Substitutions in a minibinder against a Pseudomonas DUF3102 domain-containing protein

Target sequence: MAIKISGAPRQFDENELKARQAKHHHMYRETSACTQLIRGGHPLDLFQRVVTAAKSGLEIAAKYPVSLEPMAYSLYMMKSVEEQESDLAAIDAEVRIAYIEELKQEHADYQERLYAQLVESEERKQQEKAETAKQKVLTELRKQSMSCYSQLQIPES

Starting binder: MSKKERKRERRKSLLEFLEEGLEELKEQYREIQEKREYVEERRRRGGDDDDDDDEEEEEELERLEEEFEEFIADLLEFIQEIREELEKDDS

Co-folded model of the target and the binder:
């Protein structure tokens, strides 16, 4: 008879995976991960790069700082839609792998705990069985000690 | 905020950035012009053959001046396109 431990390990839950992926998508959109930094050592070079990118359809990442200081001309532009889709697809794959590895670890941990519990239970049963057998032997030996010799006989009158 | 409003906000931010850049580039253009004129005047007054480096410097400044001129014109045109884009979306 197997003794069950509490708390069966979690099964793969598509809704949980989607929630984890959505959280990472949110973080992607709310950090500079969805942007690229455009730098120029020269104002002319910087603005040429920005205009070229803007004409190709890229947009400024208005949330992030602009630097127009000498030797430090820079701004952030949004990554292209194609690059963002690629990044998000890679994120989805990474999150799925991490979720699956987490579940595998939980199942392995559960299996180890269950095995340990089953071993302990079997050891306890063996100890009980041995004690019961010992008591039966002791009882039989006591019976033998009472009958191995002639009973005291006391004459009556 | 909708995707259309977010895109419009980003175009406004780009416009502001480019307008600030235009003023910075105009200032540098003026500085290049002043330096070229100074080198040109020095060459006229010096008039001696020891200033071959001045001739080369003047030619480089002229090239740079032309690069700035061309880009400022392009930038002004692009800025106007963005302004018109934003005005059209207001209607």
């Amino acid at each position: 008879m197997a003794i069950k431990i509490s708390g069966a390990p979690r099964q793969f839950d598509e809704n949980e995976l989607k929630a984890r992926q959505a959280k990472h998508h949110h973080m992607y959109r709310e950090t500079s991960a969805c942007t690229q930094l455009i730098r120029g050592g020269h104002p002319l070079d910087l603005f040429q790069r920005v205009v070229t990118a803007a004409k190709s359809g890229l947009e400024i990442a208005a949330k992030y700082p602009v630097s127009l200081e000498p030797m430090a001309y820079s701004l952030y532009m949004m990554k292209s839609v194609e690059e963002q889709e690629s990044d998000l697809a890679a994120i989805d794959a990474e999150v799925r792998i991490a979720y699956i590895e987490e579940l595998k670890q939980e199942h392995a941990d559960y299996q180890e705990r269950l095995y340990a519990q089953l071993v302990e239970s079997e050891e306890r049963k063996q100890q009980e069985k041995a004690e019961t057998a010992k008591q039966k032997v002791l009882t039989e030996l006591r019976k033998q000690s009472m009958s191995c010799y002639s009973q005291l006989q006391i004459p009556e009158s | 905020m909708s995707k259309k409003e977010r895109k419009r906000e980003r175009r406004k931010s780009l416009l502001e950035f480019l307008e600030e850049g235009l003023e910075e580039l105009k200032e540098q253009y003026r500085e290049i012009q002043e330096k070229r004129e100074y080198v040109e005047e020095r060459r006229r007054r010096g008039g001696d053959d020891d200033d071959d480096d001045d001739e080369e410097e003047e030619e480089e400044l002229e090239r740079l001046e032309e690069e700035f001129e061309e880009f400022i014109a392009d930038l002004l045109e692009f800025i106007q396109e963005i302004r018109e884009e934003l005005e059209k979306d207001d209607s």

All structures and outcomes here were computed, and none was tested in the lab.

1. Gly21Val, in the binder's first helix, came with Phe71Asn, in its second. Gly21 only grazed the target's Phe47, while Phe71 lay against target Leu44, Phe47, Gln48 and Val51. Predicted binding was greatly reduced, and the model could not place the binder reliably. A small polar amide is a poor substitute for a ring on a greasy surface, though valine may also have crowded Phe47.

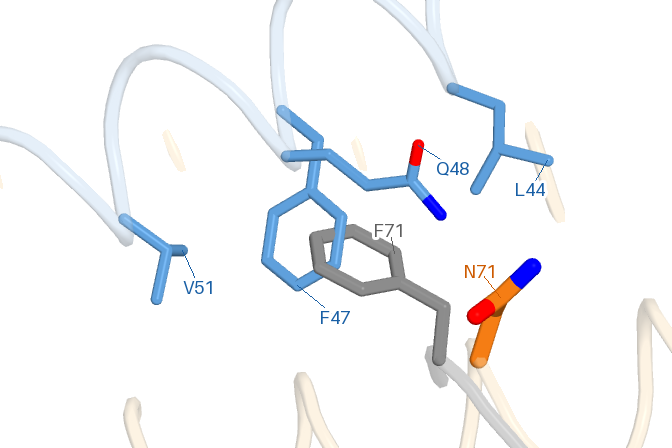
Phe71Asn beside target Leu44, Phe47, Gln48 and Val51, with the old side chain gray, the new one orange and target residues blue. The close-ups each come from a single predicted structure, whose polar contacts are dashed; the text goes by what most predictions agree on, which may be fewer bonds.

2. Arg10Gly and Phe17Met both altered the first helix. Arg10 had touched target Ile60 and formed a salt bridge with Glu59; Phe17 had contacted target Phe47, Val50, Val66, Leu68 and Leu75. The pair was expected to enhance affinity and became the best design so far. Gly10 made no lasting contact, and Met17 kept Phe47, Val66 and Leu75. Binder Leu14 gained target Ala54 and binder Glu24 gained Pro43, while binder Leu25 lost Phe47. Flexible methionine may have let the helix settle better, but neither substitution was tested alone.

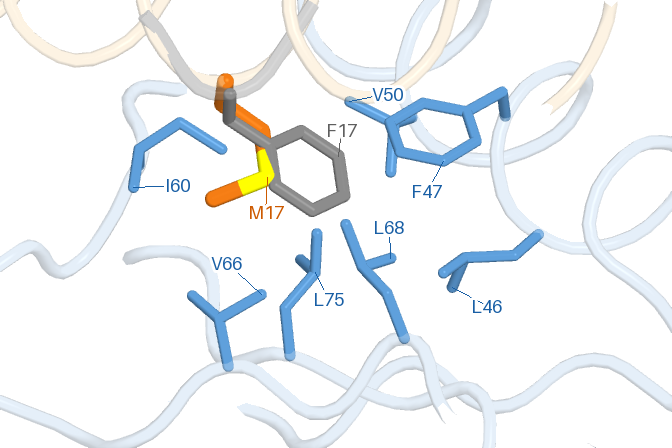
Phe17Met among target residues including Phe47, Val50, Val66, Leu68 and Leu75.

3. Leu75Ala shortened a second-helix residue of the binder that just brushed target Val51. By the model, this variant was far less likely to bind, with no dependable bound structure. So light a contact hardly explains that; the leucine may have supported the binder's own helix packing.

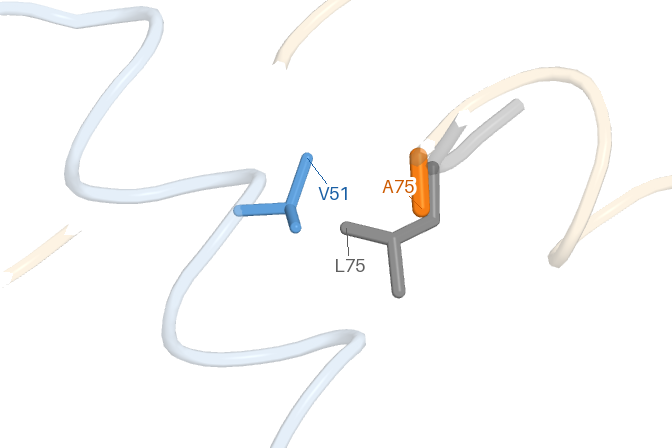
Binder Leu75Ala next to target Val51.

4. Gly21Met put a long side chain where glycine had skimmed target Phe47. This was computed to be unfavorable. Met21 reached target Phe47 and Val50, and binder Glu24 and Leu25 also met Phe47, but both lost Pro43, and binder Met17 lost Phe47. The added bulk seemingly pushed neighboring contacts out of place.

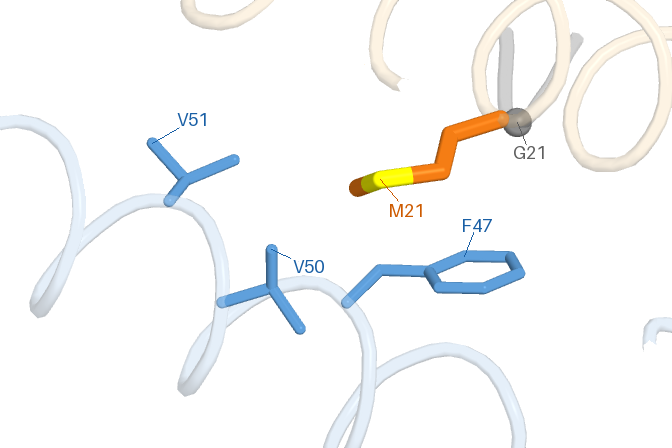
Gly21Met with target Phe47, Val50 and Val51.

5. Phe78Leu replaced a second-helix ring that rested on Val51, Ala54 and Lys55 of a target helix. It was expected to hurt badly, and no convincing complex emerged. Leucine is hydrophobic too, but probably lacked the reach and flat face to cover this patch.

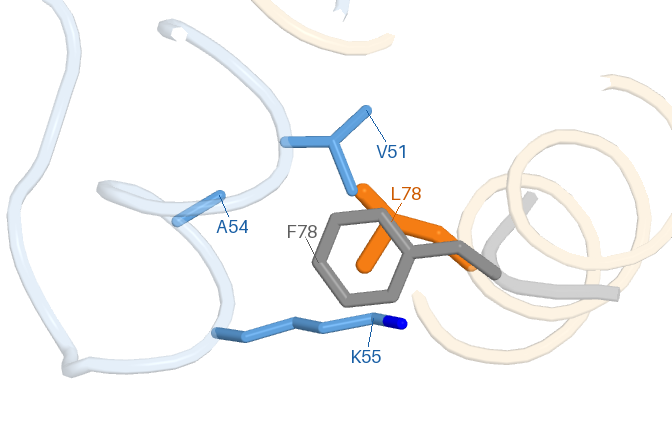
Phe78Leu beside target Val51, Ala54 and Lys55.

6. Glu24Pro changed a first-helix residue that touched target Pro43 and hydrogen-bonded to Tyr73. Predicted binding was essentially unchanged, and the substitution was not kept. Pro24 only brushed target Pro43 and Leu68, but binder Gln28 gained packing and a hydrogen bond with target His42, and Met17 reached Val50. Those gains may have offset the lost bond and proline's usual cost in a helix.

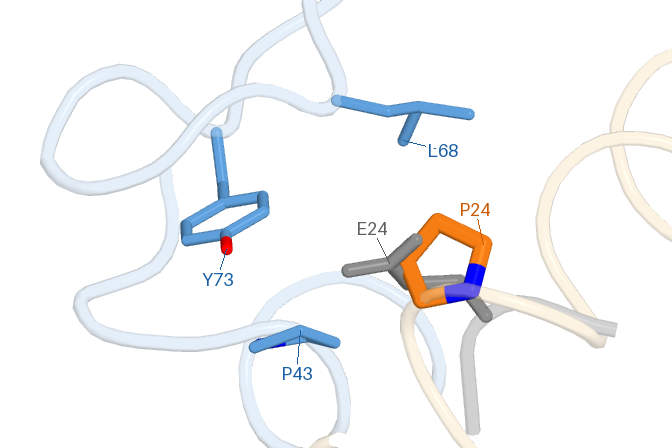
Glu24Pro near target Pro43, Leu68 and Tyr73.

7. Glu20Asp shortened a first-helix side chain lying against target Leu68, and Phe78Met removed the ring from target Val51, Ala54 and Lys55. Together they were expected to reduce affinity sharply, leaving the binder's position uncertain. Step 5 made the lost ring a likely cause, although aspartate, which favors helices less than glutamate, could have contributed.

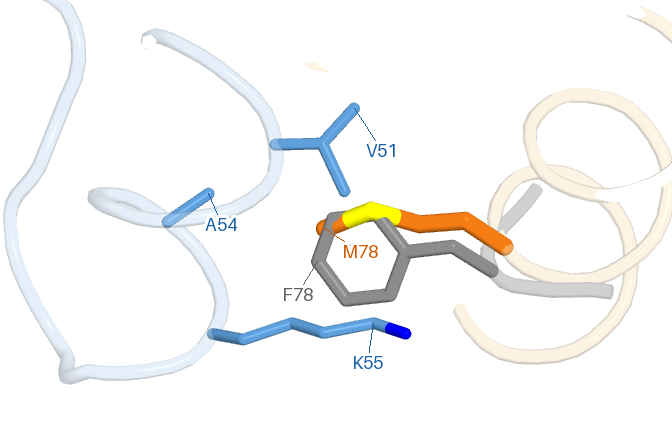
Phe78Met against target Val51, Ala54 and Lys55.

8. Ser13Asp and Leu25Tyr were combined in the first helix. Ser13 had scarcely met target Ala62, whereas Leu25 had nestled against target Pro43 and Leu44. The result was computed to be strongly unfavorable, with no trustworthy binding mode. Tyrosine may have been too large for the site, or the new negative charge unwelcome; the two could not be separated.

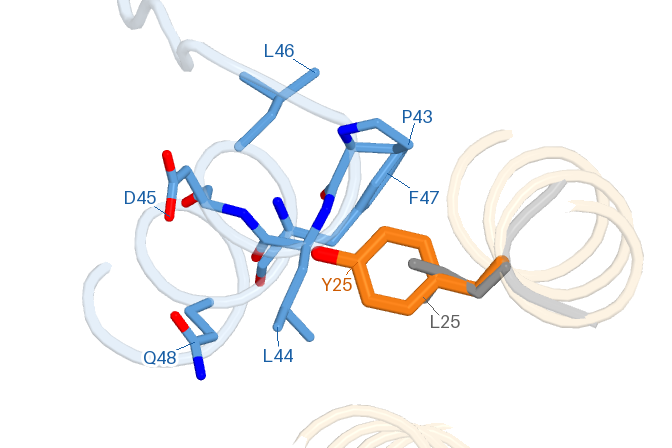
Leu25Tyr, with the variant laid onto the earlier design's pose, near target residues including Pro43, Leu44 and Phe47.

9. Ser13Asn was paired with Glu24Pro, replacing the faint contact with target Ala62 and the glutamate that met target Pro43 and Tyr73. The model found this variant about as likely to bind as the best design so far, which stayed in place. Asn13 sat more closely against Ala62, and the other contacts shifted as in step 6, suggesting that asparagine added little.

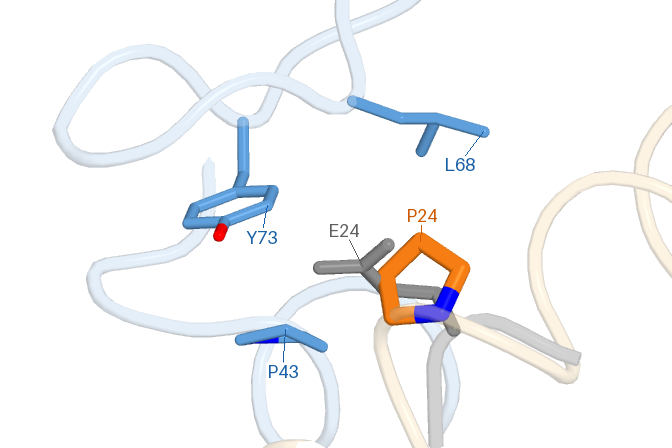
Glu24Pro with target Pro43, Leu68 and Tyr73.

10. Leu75Ile exchanged the binder leucine at the edge of target Val51 for its isomer. Predicted binding fell steeply, and the model settled on no reliable arrangement. Since alanine had fared similarly, the position apparently needed leucine's shape as well as its bulk, perhaps for packing within the binder.

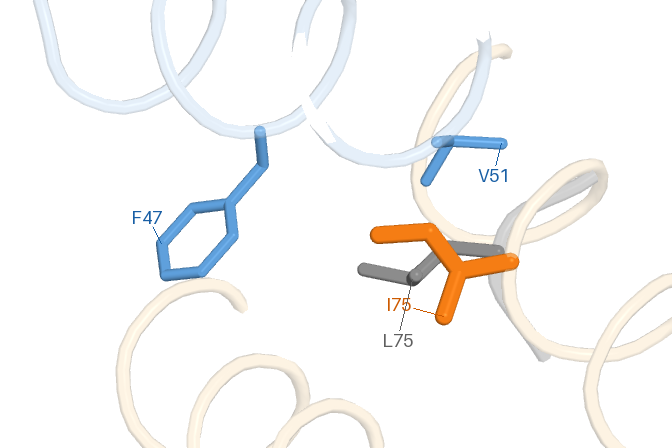
Binder Leu75Ile near target Phe47 and Val51.

11. Phe78Ala cut the ring covering target Val51, Ala54 and Lys55 down to a methyl group. A large reduction in affinity was expected, and the complex became uncertain. Alanine presumably left that patch bare.

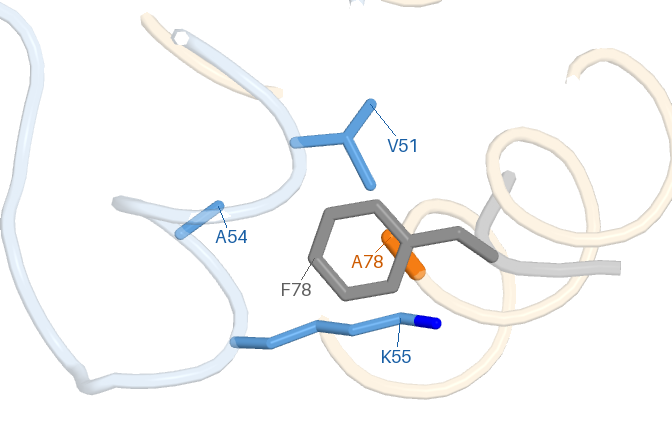
Phe78Ala facing target Val51, Ala54 and Lys55.

12. Phe78Trp offered a larger ring system to the same three target residues. This was computed to be very unfavorable, with no credible placement of the binder. Aromatic character alone was evidently insufficient, and the fused rings may have been too wide.

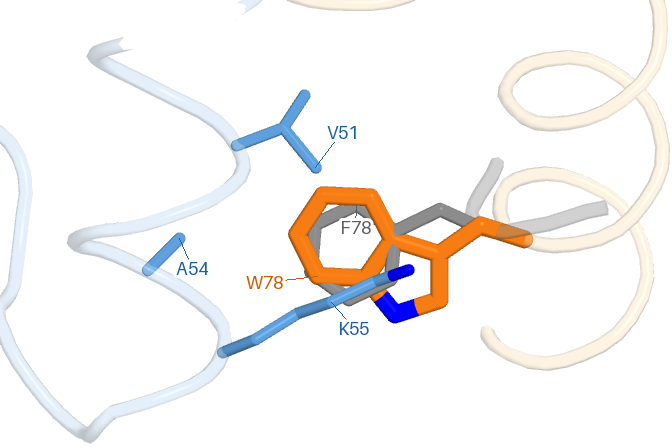
Phe78Trp alongside target Val51, Ala54 and Lys55.

13. Phe78Tyr added a hydroxyl to the ring on target Val51, Ala54 and Lys55. Predicted binding was improved, and this became the best design so far. Tyr78 kept all three contacts, and binder Met17 gained target Ile60. Tyrosine preserved the six-membered ring that leucine, methionine, alanine and tryptophan could not mimic in size and shape. Its hydroxyl may have suited the polar edge near Lys55, though no new hydrogen bond appeared.

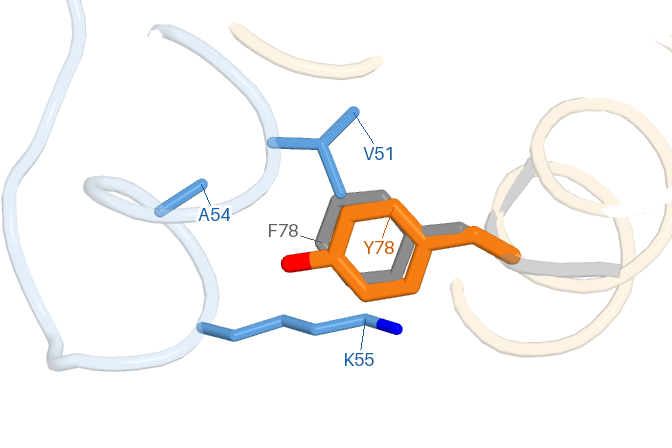
Phe78Tyr with target Val51, Ala54 and Lys55.

14. Met17Val and Ile32Thr were both in the first helix. Met17 had touched target Phe47, Ile60, Val66 and Leu75, while Ile32 had no persistent target contact. The model rated the variant more likely to bind, so both substitutions were carried forward. Val17 kept only Phe47 and Ile60, Thr32 stayed clear of the target, and binder Glu24 moved from Pro43 to Leu68. Compact valine may have seated the helix better, but the contacts did not explain the gain, and threonine could have played a part.

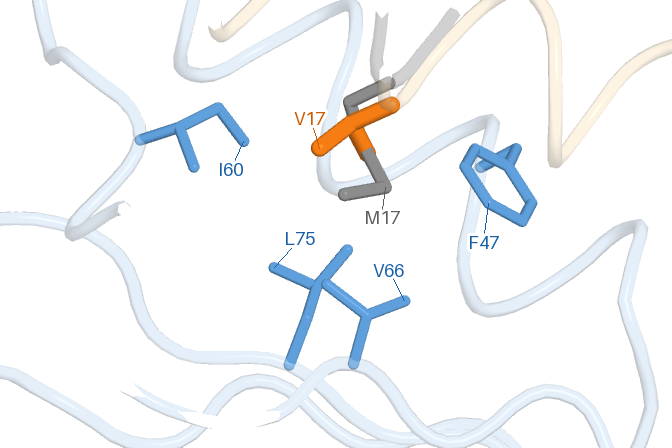
Met17Val among target Phe47, Ile60, Val66 and Leu75.

15. Ser13Arg and Val17Leu enlarged two first-helix residues. Ser13 had lightly touched target Ile60 and Ala62, and Val17 had sat against target Phe47 and Ile60. The combination was expected to hurt and was dropped. Arg13 leaned on Ala62, Leu17 added target Val66 and Leu75, and binder Glu24 swung back from Leu68 to Pro43. Either larger side chain might have undone the seating reached in step 14, despite the extra contacts.

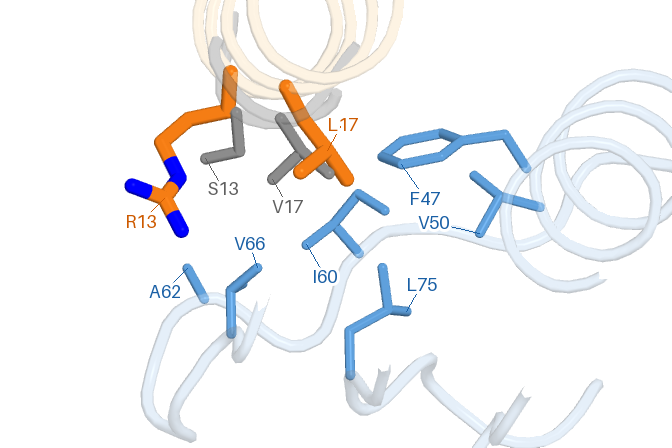
Val17Leu and Ser13Arg near target residues including Phe47, Ile60, Ala62, Val66 and Leu75.

The best design overall came from step 14 and carried Arg10Gly, Phe17Val, Ile32Thr and Phe78Tyr. By the model, it was far more likely to bind than the starting design, and its interface was predicted with confidence.

Final binder: MSKKERKREGRKSLLEVLEEGLEELKEQYRETQEKREYVEERRRRGGDDDDDDDEEEEEELERLEEEFEEFIADLLEYIQEIREELEKDDS

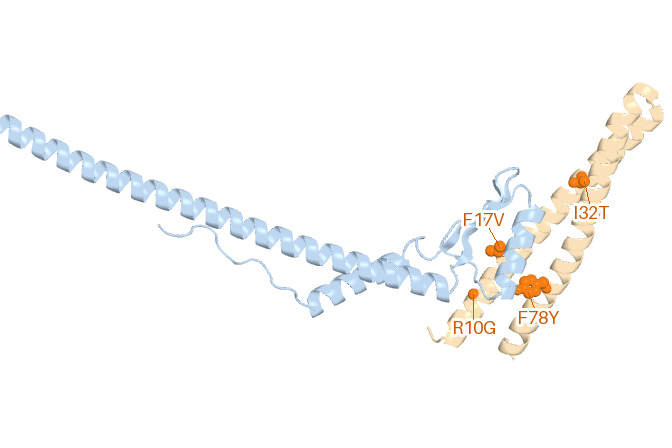
The final complex, with the target pale blue, the binder pale orange and side chains that differ from the start as orange spheres.

The predictions favored a close, mostly hydrophobic fit along the target helix running from Pro43 to Lys55. On the binder's second helix, that meant Phe68 on target Leu44, Phe71 across Leu44, Phe47, Gln48 and Val51, and a single aromatic ring at 78, preferably tyrosine, over Val51, Ala54 and Lys55. Binder position 75 called for leucine despite its slight contact.

On the first helix, the favored design set Leu14 against target Ala54 and Ile60, compact Val17 against Phe47 and Ile60, Leu25 against Pro43 and Leu44, and Gln28 against Pro43, with glycine at 21 leaving room for Phe47. Binder Glu24 met target Leu68 and hydrogen-bonded to Tyr73, although that bond proved replaceable in the model, and the Arg10 salt bridge was dispensable.

The predictions argued against bulk at binder position 21, alanine or isoleucine at 75, and nonaromatic or oversized residues at 78. Asparagine at 71 and tyrosine at 25 were suspect, but appeared only in pairs. Shape seemed to matter more than touching additional target residues.